The target is a GH36 C-terminal domain-containing protein from Lactiplantibacillus.

Target sequence: MIKYQQLKSTFIKAHFYRLPTTRHVVAWLLVTADKKQAICCYLNGLNSAVKTQHPLPLHYLDAELTYSDSSGNSYTGHQLNTMGIPLKPTNADFTSQLIYLRQS

Starting nanobody, numbered sequentially rather than by an antibody scheme: QVQLQESGGGLVQAGGSLRLSCAASAALSDIILVGWYRQAPGKERAAAAAASIDGNTTAADSVKGRFTISRDNAKNTVYLQMNSLKPEDTAVYYCAAILWDTNGPTYWGQGTQVTVSS

Predicted complex (target, then binder):
């Protein structure tokens, strides 16, 4: 509850970007004005291809910063913008996910 | 927990229009992304259209230009305006939502039937 309220308050006025998508994924990125925090939201619209799906480039992060996800993985903003963030391979159909990134 | 209730489905002639509604039990400001999926007979459920809390929208190529998603934050309701309907649009339409919870589930409505006759 408290963590949920903090995420909402942080991102309610964030910059909202529609990400280039494939026929398998519809995705958006919310980025705080200072680019120190971001949320990637995506929906798997089509099946099975998730197992072979390329990482999702985020495009709008600060390339100079390092970000961590909630599992403790670290990425540079350059990496996330160009090569992308890995999507979970096991949830092929009608799934949605929210990935929280913060400056580390 | 959020509950989603679809309405507005029905039978319509090809070329006609329908407007689907999705009433949410939570404020739409609690929903980061809301979308419409559809499942045609014999096919897998697929995304049709989605809207973000910021008001940005997207639609699948097969419905782009014909379907428009919109939000009414005051009524906690998301709409899908479907124009120029075709028989291949016949499906059960589901509302789906993601909340501000990195470990939360996707919430689904129970679905509403849309049937487009020739």

All structures and outcomes here come from computed predictions, not from measurements of binding.

## Trial 1: T57Y+W100S

The starting design is the first baseline. It has no reliable modelled pose, so its Thr57 (CDR2) and Trp100 (CDR3) have no assignable contacts. T57Y+W100S is likely a setback. The variant also lacks a reliable pose, leaving the cause unclear.

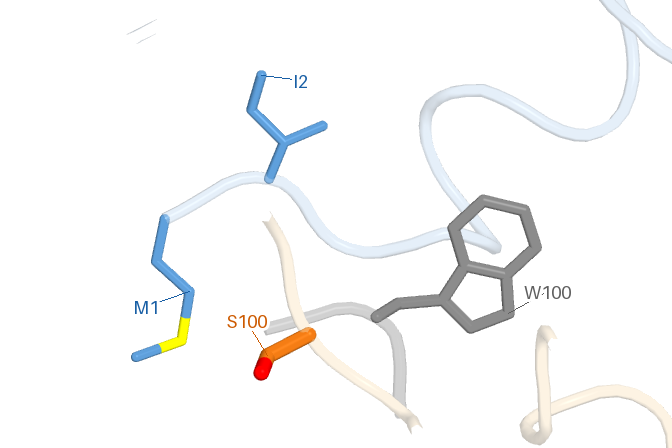
W100S near target Met1 and Ile2, with the old binder overlaid on the new pose; the old side chain is gray, the new one orange and target residues blue. The close-ups each come from a single predicted structure, whose polar contacts are dashed; only those that persist from model to model count as bonds in the text.

## Trial 2: S52F+D101M

Binder Ser52 (CDR2) and Asp101 (CDR3), whose partners are unknown, become hydrophobic. Under S52F+D101M, the interface is predicted to weaken. No dependable pose emerges to explain why.

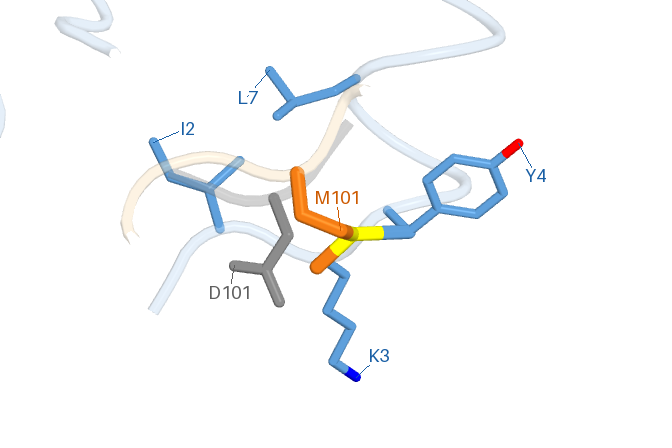
D101M near target Ile2, Lys3, Tyr4 and Leu7.

## Trial 3: I53T+W100H+D101Q

Neutral polar residues replace binder Ile53 (CDR2), Trp100 and Asp101, again without known contacts. This variant is predicted to underperform the baseline. Its placement on the target remains uncertain.

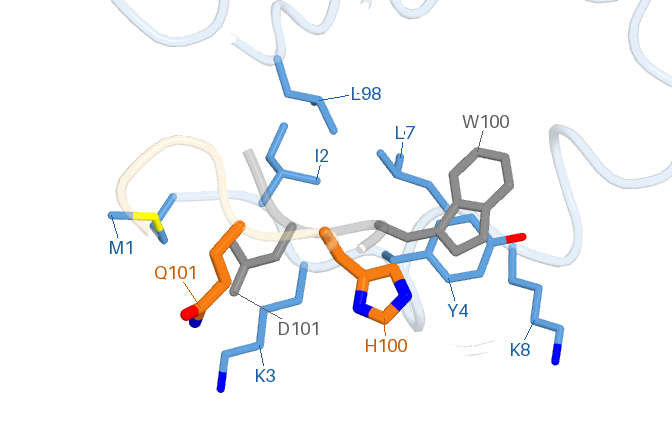
W100H and D101Q near target Tyr4, Leu7, Lys8 and Leu98.

## Trial 4: I32N+T106R

Binder Ile32 (CDR1) turns polar and Thr106 (CDR3) gains a charge; neither has an established partner. The pair is a probable impairment. With the pose still unresolved, contacts offer no explanation.

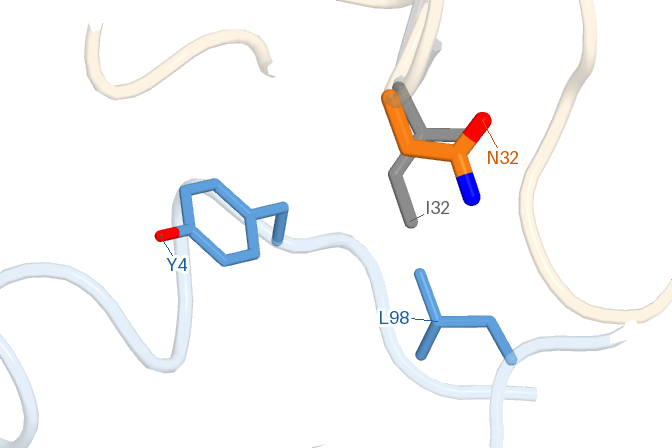
I32N near target Tyr4 and Leu98, with the old binder overlaid on the new pose.

## Trial 5: S52G+D54G

Binder Ser52 and Asp54, both in CDR2 and without defined contacts, lose their side chains. The predicted affinity comes out far ahead, and this variant becomes the baseline.

A credible pose appears, with Gly52 grazing target Phe16 and Gly54 grazing target Ile12. Since the glycines touch so little, they may help by letting the loop bend, or by clearing polar groups from a hydrophobic surface. Their separate contributions are unknown.

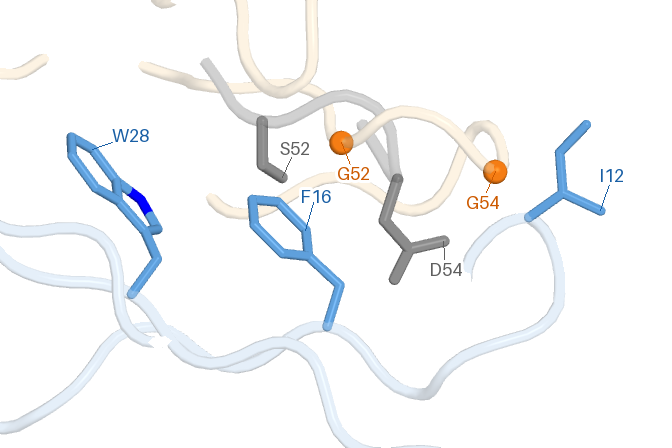
S52G and D54G beside target Ile12, Phe16 and Trp28.

## Trial 6: L33F+G52E+D101E

Binder Leu33 (CDR1) packs against target Phe16 and Trp28. Gly52 skims target Phe16, and Asp101 skims target Tyr4 and Leu98. Together, these mutations likely make a looser binder.

Phe33 keeps Trp28 but trades Phe16 for target Leu43, while Glu52 lies against Phe16 and Glu101 brushes only Tyr4. Binder Tyr37, Asn56 and Ile98 also lose contacts. A bulkier ring and a charge beside the aromatic patch may disturb the fit.

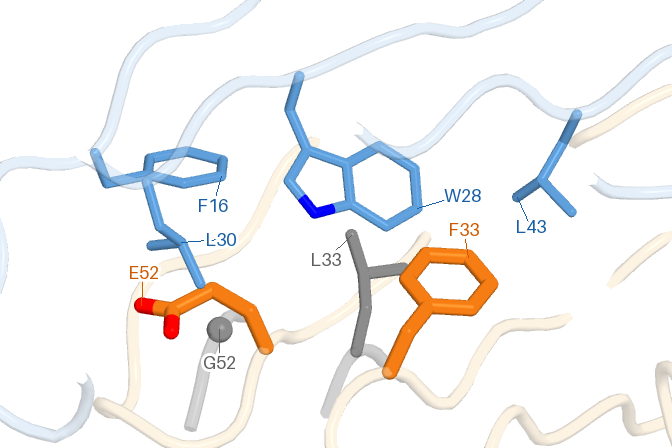
L33F and G52E beside target Phe16, Trp28, Leu30 and Leu43.

## Trial 7: A50L+I53M

In CDR2, Ala50 rests on target Phe16 and Trp28, and Ile53 on target Ile12. A50L+I53M is likely a step backward.

Met53 additionally reaches target Lys8, but Leu50 retains only Trp28, and binder Ile32 leaves target Leu98. The space at position 50 may be too tight for a larger side chain.

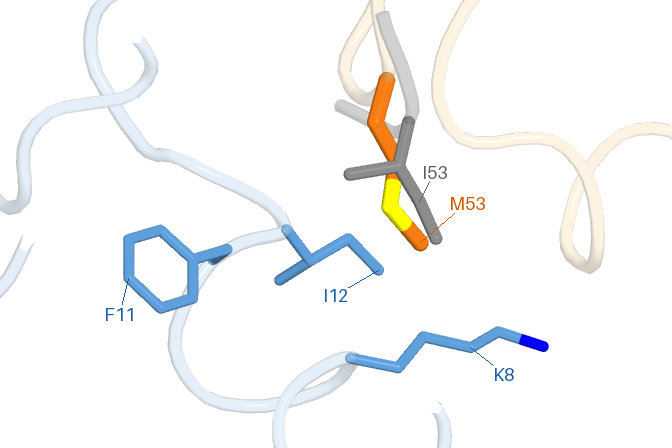
I53M beside target Lys8, Phe11 and Ile12.

## Trial 8: G54W+D101S+G104N

Binder Gly54 and Asp101 touch the target only lightly, while the backbone of Gly104 (CDR3) hydrogen-bonds to target Ser96. With these mutations, the modelled interface becomes weaker.

Trp54 packs against target Phe11 and Leu30, but the pose shifts. Ser101 and Asn104 make no lasting contact, and binder Ile32 loses target Leu30 and Ile39. Accommodating the large ring may cost more than it gains, though changing Gly104 could also be responsible.

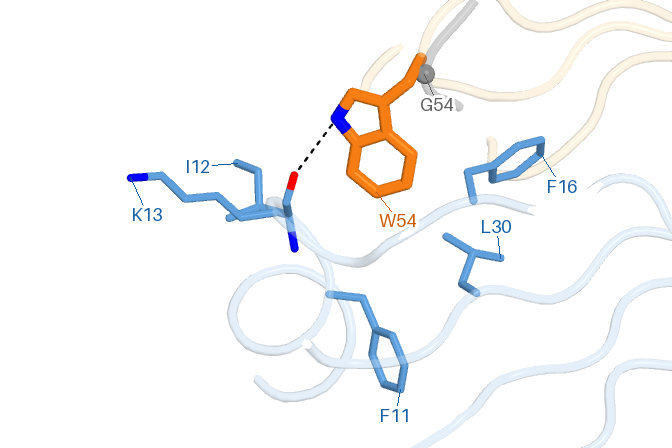
G54W near target Phe11, Ile12 and Leu30, with the old binder overlaid on the new pose.

## Trial 9: L33R+I53T+G104S

Binder Leu33 sits on target Phe16 and Trp28, Ile53 meets target Ile12, and Gly104 bonds to target Ser96. The variant is predicted to underperform the baseline by a wide margin.

It no longer has a reliable pose. Burying arginine's charge in a hydrophobic patch is a plausible cause, although all three mutations alter contact sites.

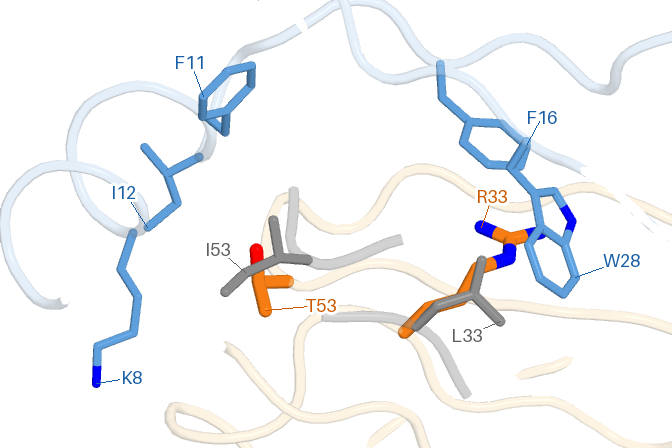
L33R and I53T near target Ile12, Phe16 and Trp28.

## Trial 10: I98H+T106N

In CDR3, Ile98 packs against target Cys41 and Ser96. Thr106 touches target Leu43 and hydrogen-bonds to Ser96 and the target's Phe94 backbone. I98H+T106N is a probable impairment.

His98 keeps both partners and adds a hydrogen bond to Ser96. Asn106 rests on target Thr95 and Ser96 without threonine's bonds, and binder Gly104 loses its bond too. One new polar contact apparently cannot replace the network along this target strand.

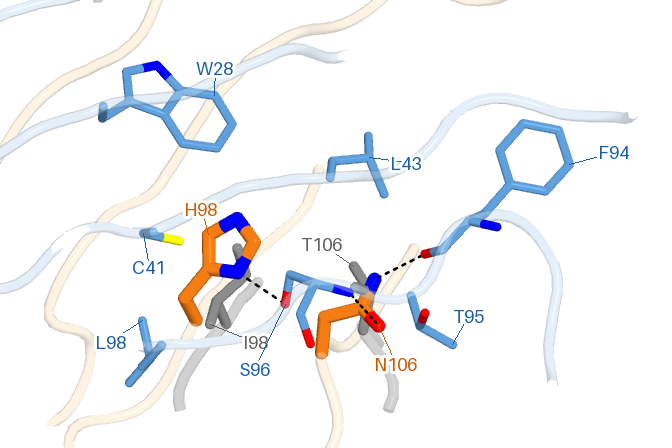
I98H and T106N beside target Cys41, Leu43, Phe94, Thr95 and Ser96.

## Trial 11: T57R+I98V

Binder Thr57 grazes target Phe16, and Ile98 contacts target Cys41 and Ser96. The computed affinity of T57R+I98V comes out behind the baseline.

Both new residues keep the same partners, so the contacts do not explain the result. Valine, one carbon smaller, may fill the space less well.

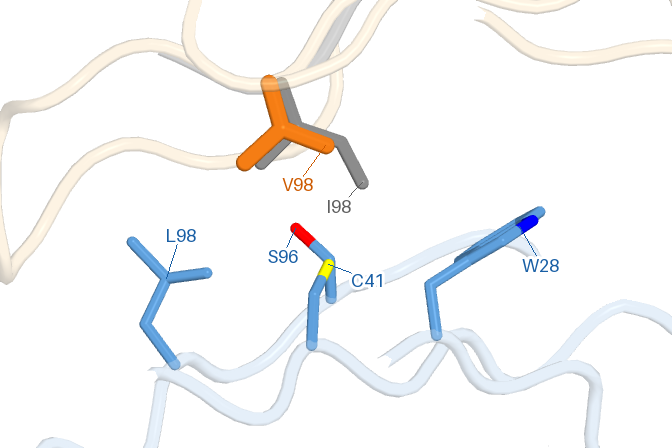
I98V beside target Trp28, Cys41, Ser96 and Leu98.

## Trial 12: W100Y+P105L

Binder Trp100 spans target Tyr4, Gln5, Leu7, Lys8 and Ile39, while Pro105 (CDR3) brushes target Ser96. These mutations likely make the binder neither tighter nor looser, and the baseline stays.

Tyr100 holds only Tyr4 and Leu7, and Leu105 remains peripheral. Binder Ser29 and Thr106 lose hydrogen bonding, while Ile53 gains target Phe11. Tyrosine may preserve the most useful aromatic packing despite its shorter reach.

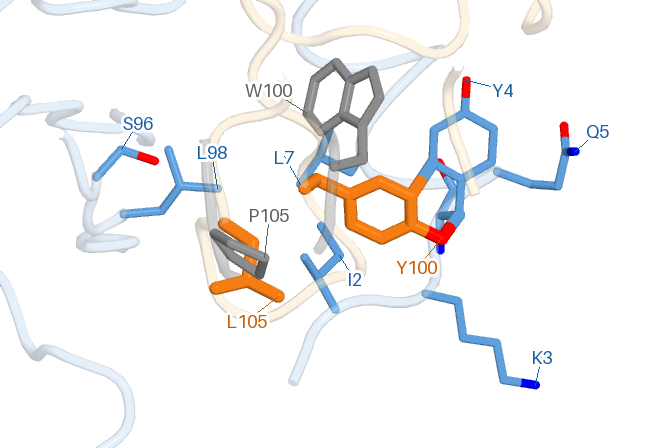
W100Y and P105L near target Tyr4, Leu7, Ser96 and Leu98.

## Trial 13: G54T+N56F+T58S

In CDR2, Gly54 skims target Ile12, and Asn56 touches target Phe16 and bonds to the target's Ala14 backbone. Thr58 packs against target Phe16, Tyr17 and Arg18. The combination is likely a setback.

Thr54 now contacts target Ile12, Lys13 and Ala14, and Phe56 meets target His15 and Phe16 without the hydrogen bond. Ser58 keeps only Phe16, and binder Gly104 loses its bond to target Ser96. Added bulk in the loop and reduced packing at 58 could both contribute.

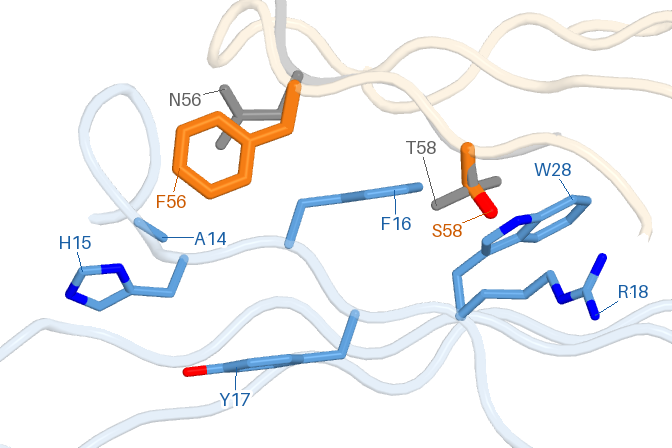
N56F and T58S beside target Ala14, His15, Phe16, Tyr17 and Arg18.

## Trial 14: L33R+D101I

Binder Leu33 contacts target Phe16 and Trp28, whereas Asp101 only brushes target Tyr4 and Leu98. Under L33R+D101I, the interface is expected to become much weaker.

Again no reliable pose remains. L33R is the mutation shared with trial 9, strengthening the inference that this aromatic patch tolerates a charge at 33 poorly.

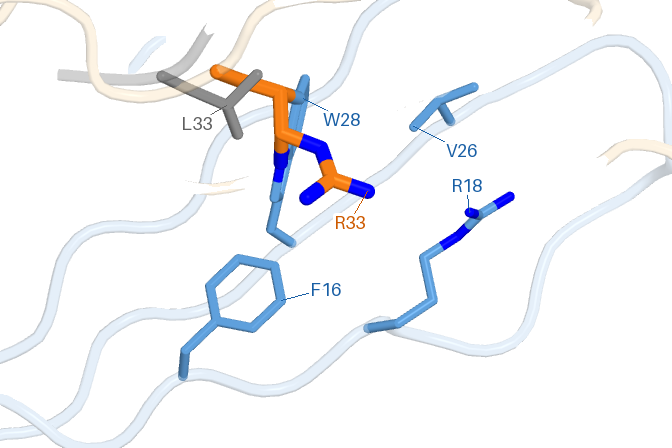
L33R near target Phe16, Arg18, Val26 and Trp28.

## Trial 15: L33I+T58W

Binder Leu33 lies on target Phe16 and Trp28, and Thr58 along target Phe16, Tyr17 and Arg18. This variant is predicted to far outperform the baseline, and replaces it.

Ile33 keeps both aromatic partners and adds target Cys41. Trp58 covers Phe16, Arg18 and Trp28, while the binder's framework gains contacts with target Val26 and Trp28. The reshaped aliphatic side chain and broad ring probably cover the hydrophobic sheet more fully, though neither is tested alone.

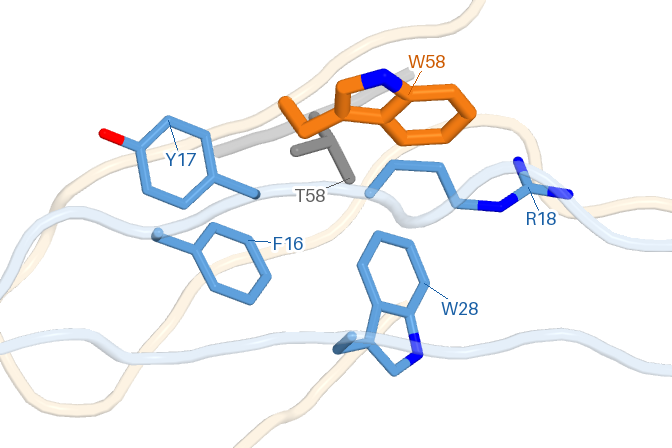
T58W beside target Phe16, Tyr17, Arg18 and Trp28.

## Trial 16: I53F+W100M+N103T

Binder Ile53 now only grazes target Lys8, Phe11 and Ile12. Trp100 packs against target Tyr4, Leu7, Lys8 and Ile39, and Asn103 (CDR3) skims target Ser96 and Leu98. These mutations are a probable impairment.

Phe53 engages its three neighbors more closely, Thr103 stays marginal, and Met100 retains only Tyr4 and Leu7. Tyrosine kept those same partners in trial 12 with no predicted loss, so the missing ring may matter, or the cost may lie in the other mutations.

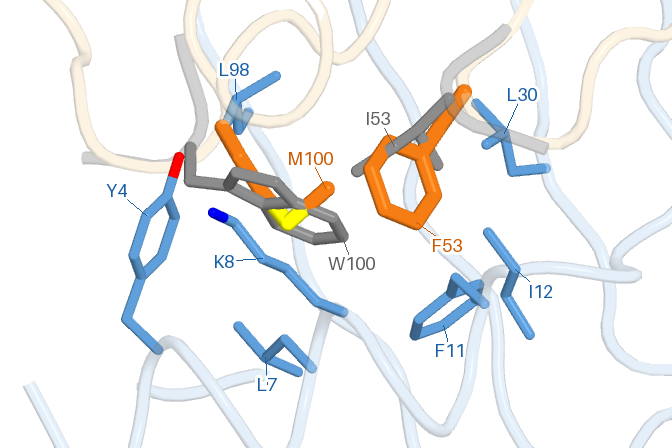
I53F and W100M beside target Tyr4, Leu7, Lys8, Phe11 and Ile12.

## Trial 17: I33N+A50F

Binder Ile33 and Ala50 both contact target Phe16 and Trp28, with Ile33 also reaching target Cys41. I33N+A50F comes out far behind in predicted affinity.

Asn33 keeps only Trp28, and Phe50 lands on target Val26 and Leu43 instead. Both lose Phe16, and framework contacts rearrange. This fits the earlier suggestions that 33 needs a nonpolar side chain and 50 has little spare room.

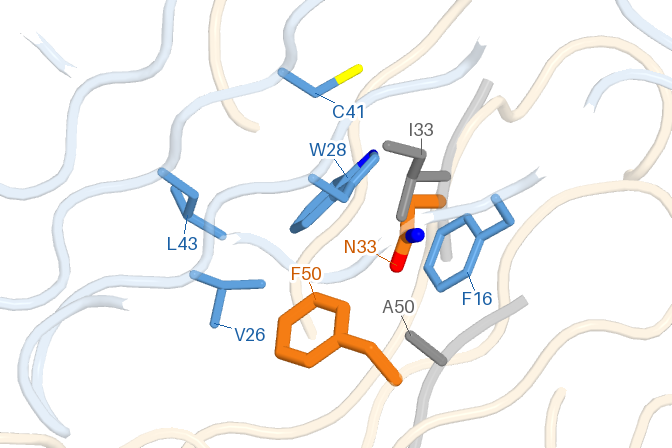
I33N and A50F near target Phe16, Val26, Trp28, Cys41 and Leu43.

## Trial 18: A51L+N56G+T102P

In CDR2, Ala51 grazes target Phe16 and Asn56 bonds to the target's Ala14 backbone. Thr102 (CDR3) has no persistent contact. These mutations likely make a tighter binder, which becomes the baseline.

Leu51 and Gly56 only skim Phe16. Pro102 packs against target Tyr4 and forms a backbone-to-backbone hydrogen bond with target Leu98, and binder Thr106 regains a bond to target Phe94 that was lost in trial 15. Proline may hold CDR3 in a shape that pairs with the target strand, though the CDR2 mutations could also help.

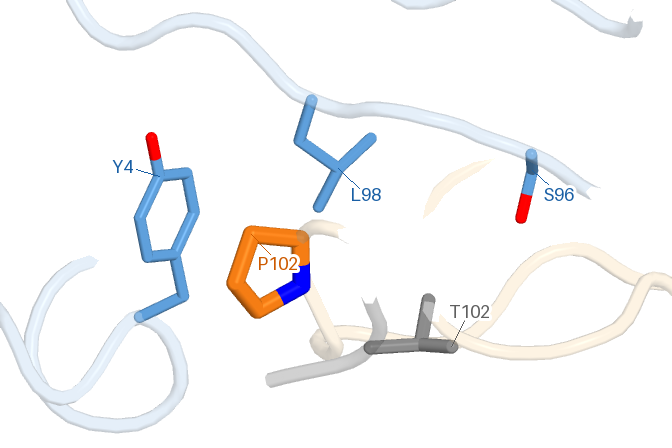
T102P beside target Tyr4, Ser96 and Leu98.

## What the target favors

The best design carries L33I+A51L+S52G+D54G+N56G+T58W+T102P. It has a confidently modelled interface and is predicted to bind far better than the start.

Final sequence: QVQLQESGGGLVQAGGSLRLSCAASAALSDIIIVGWYRQAPGKERAAAAALGIGGGTWAADSVKGRFTISRDNAKNTVYLQMNSLKPEDTAVYYCAAILWDPNGPTYWGQGTQVTVSS

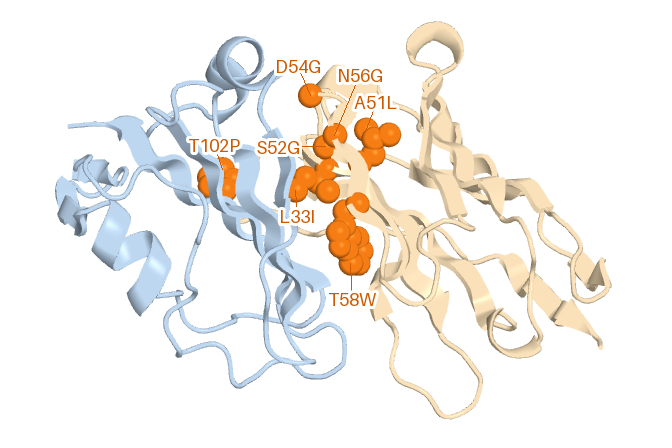
The final complex, with the target pale blue, the binder pale orange and side chains that differ from the start as orange spheres.

The predictions favor close hydrophobic packing on the target's sheet: isoleucine at binder position 33 and a small alanine at 50 against Phe16 and Trp28, with a broad tryptophan at 58 reaching Arg18. Binder Ile32 covers target Leu30, Ile39 and Leu98, and binder Ile98 covers target Cys41 and Ser96. Glycines at 52, 54 and 56 appear to suit CDR2.

The target helix around Tyr4 and Leu7 favors an aromatic residue at binder position 100, with tryptophan reaching furthest. Binder Pro102, Gly104 and Thr106 make backbone hydrogen bonds with target Leu98, Ser96 and Phe94, respectively. Framework Tyr37 and Trp108 pack against target Leu43 and Leu46, while binder Asp30 and Glu44 form salt bridges with target Lys8 and Arg23.

The predictions argue against charged or polar residues at 33, added bulk at 50, 52 or 54, and mutations that break CDR3's strand pairing. Because every trial combines mutations, these preferences for individual positions remain inferences.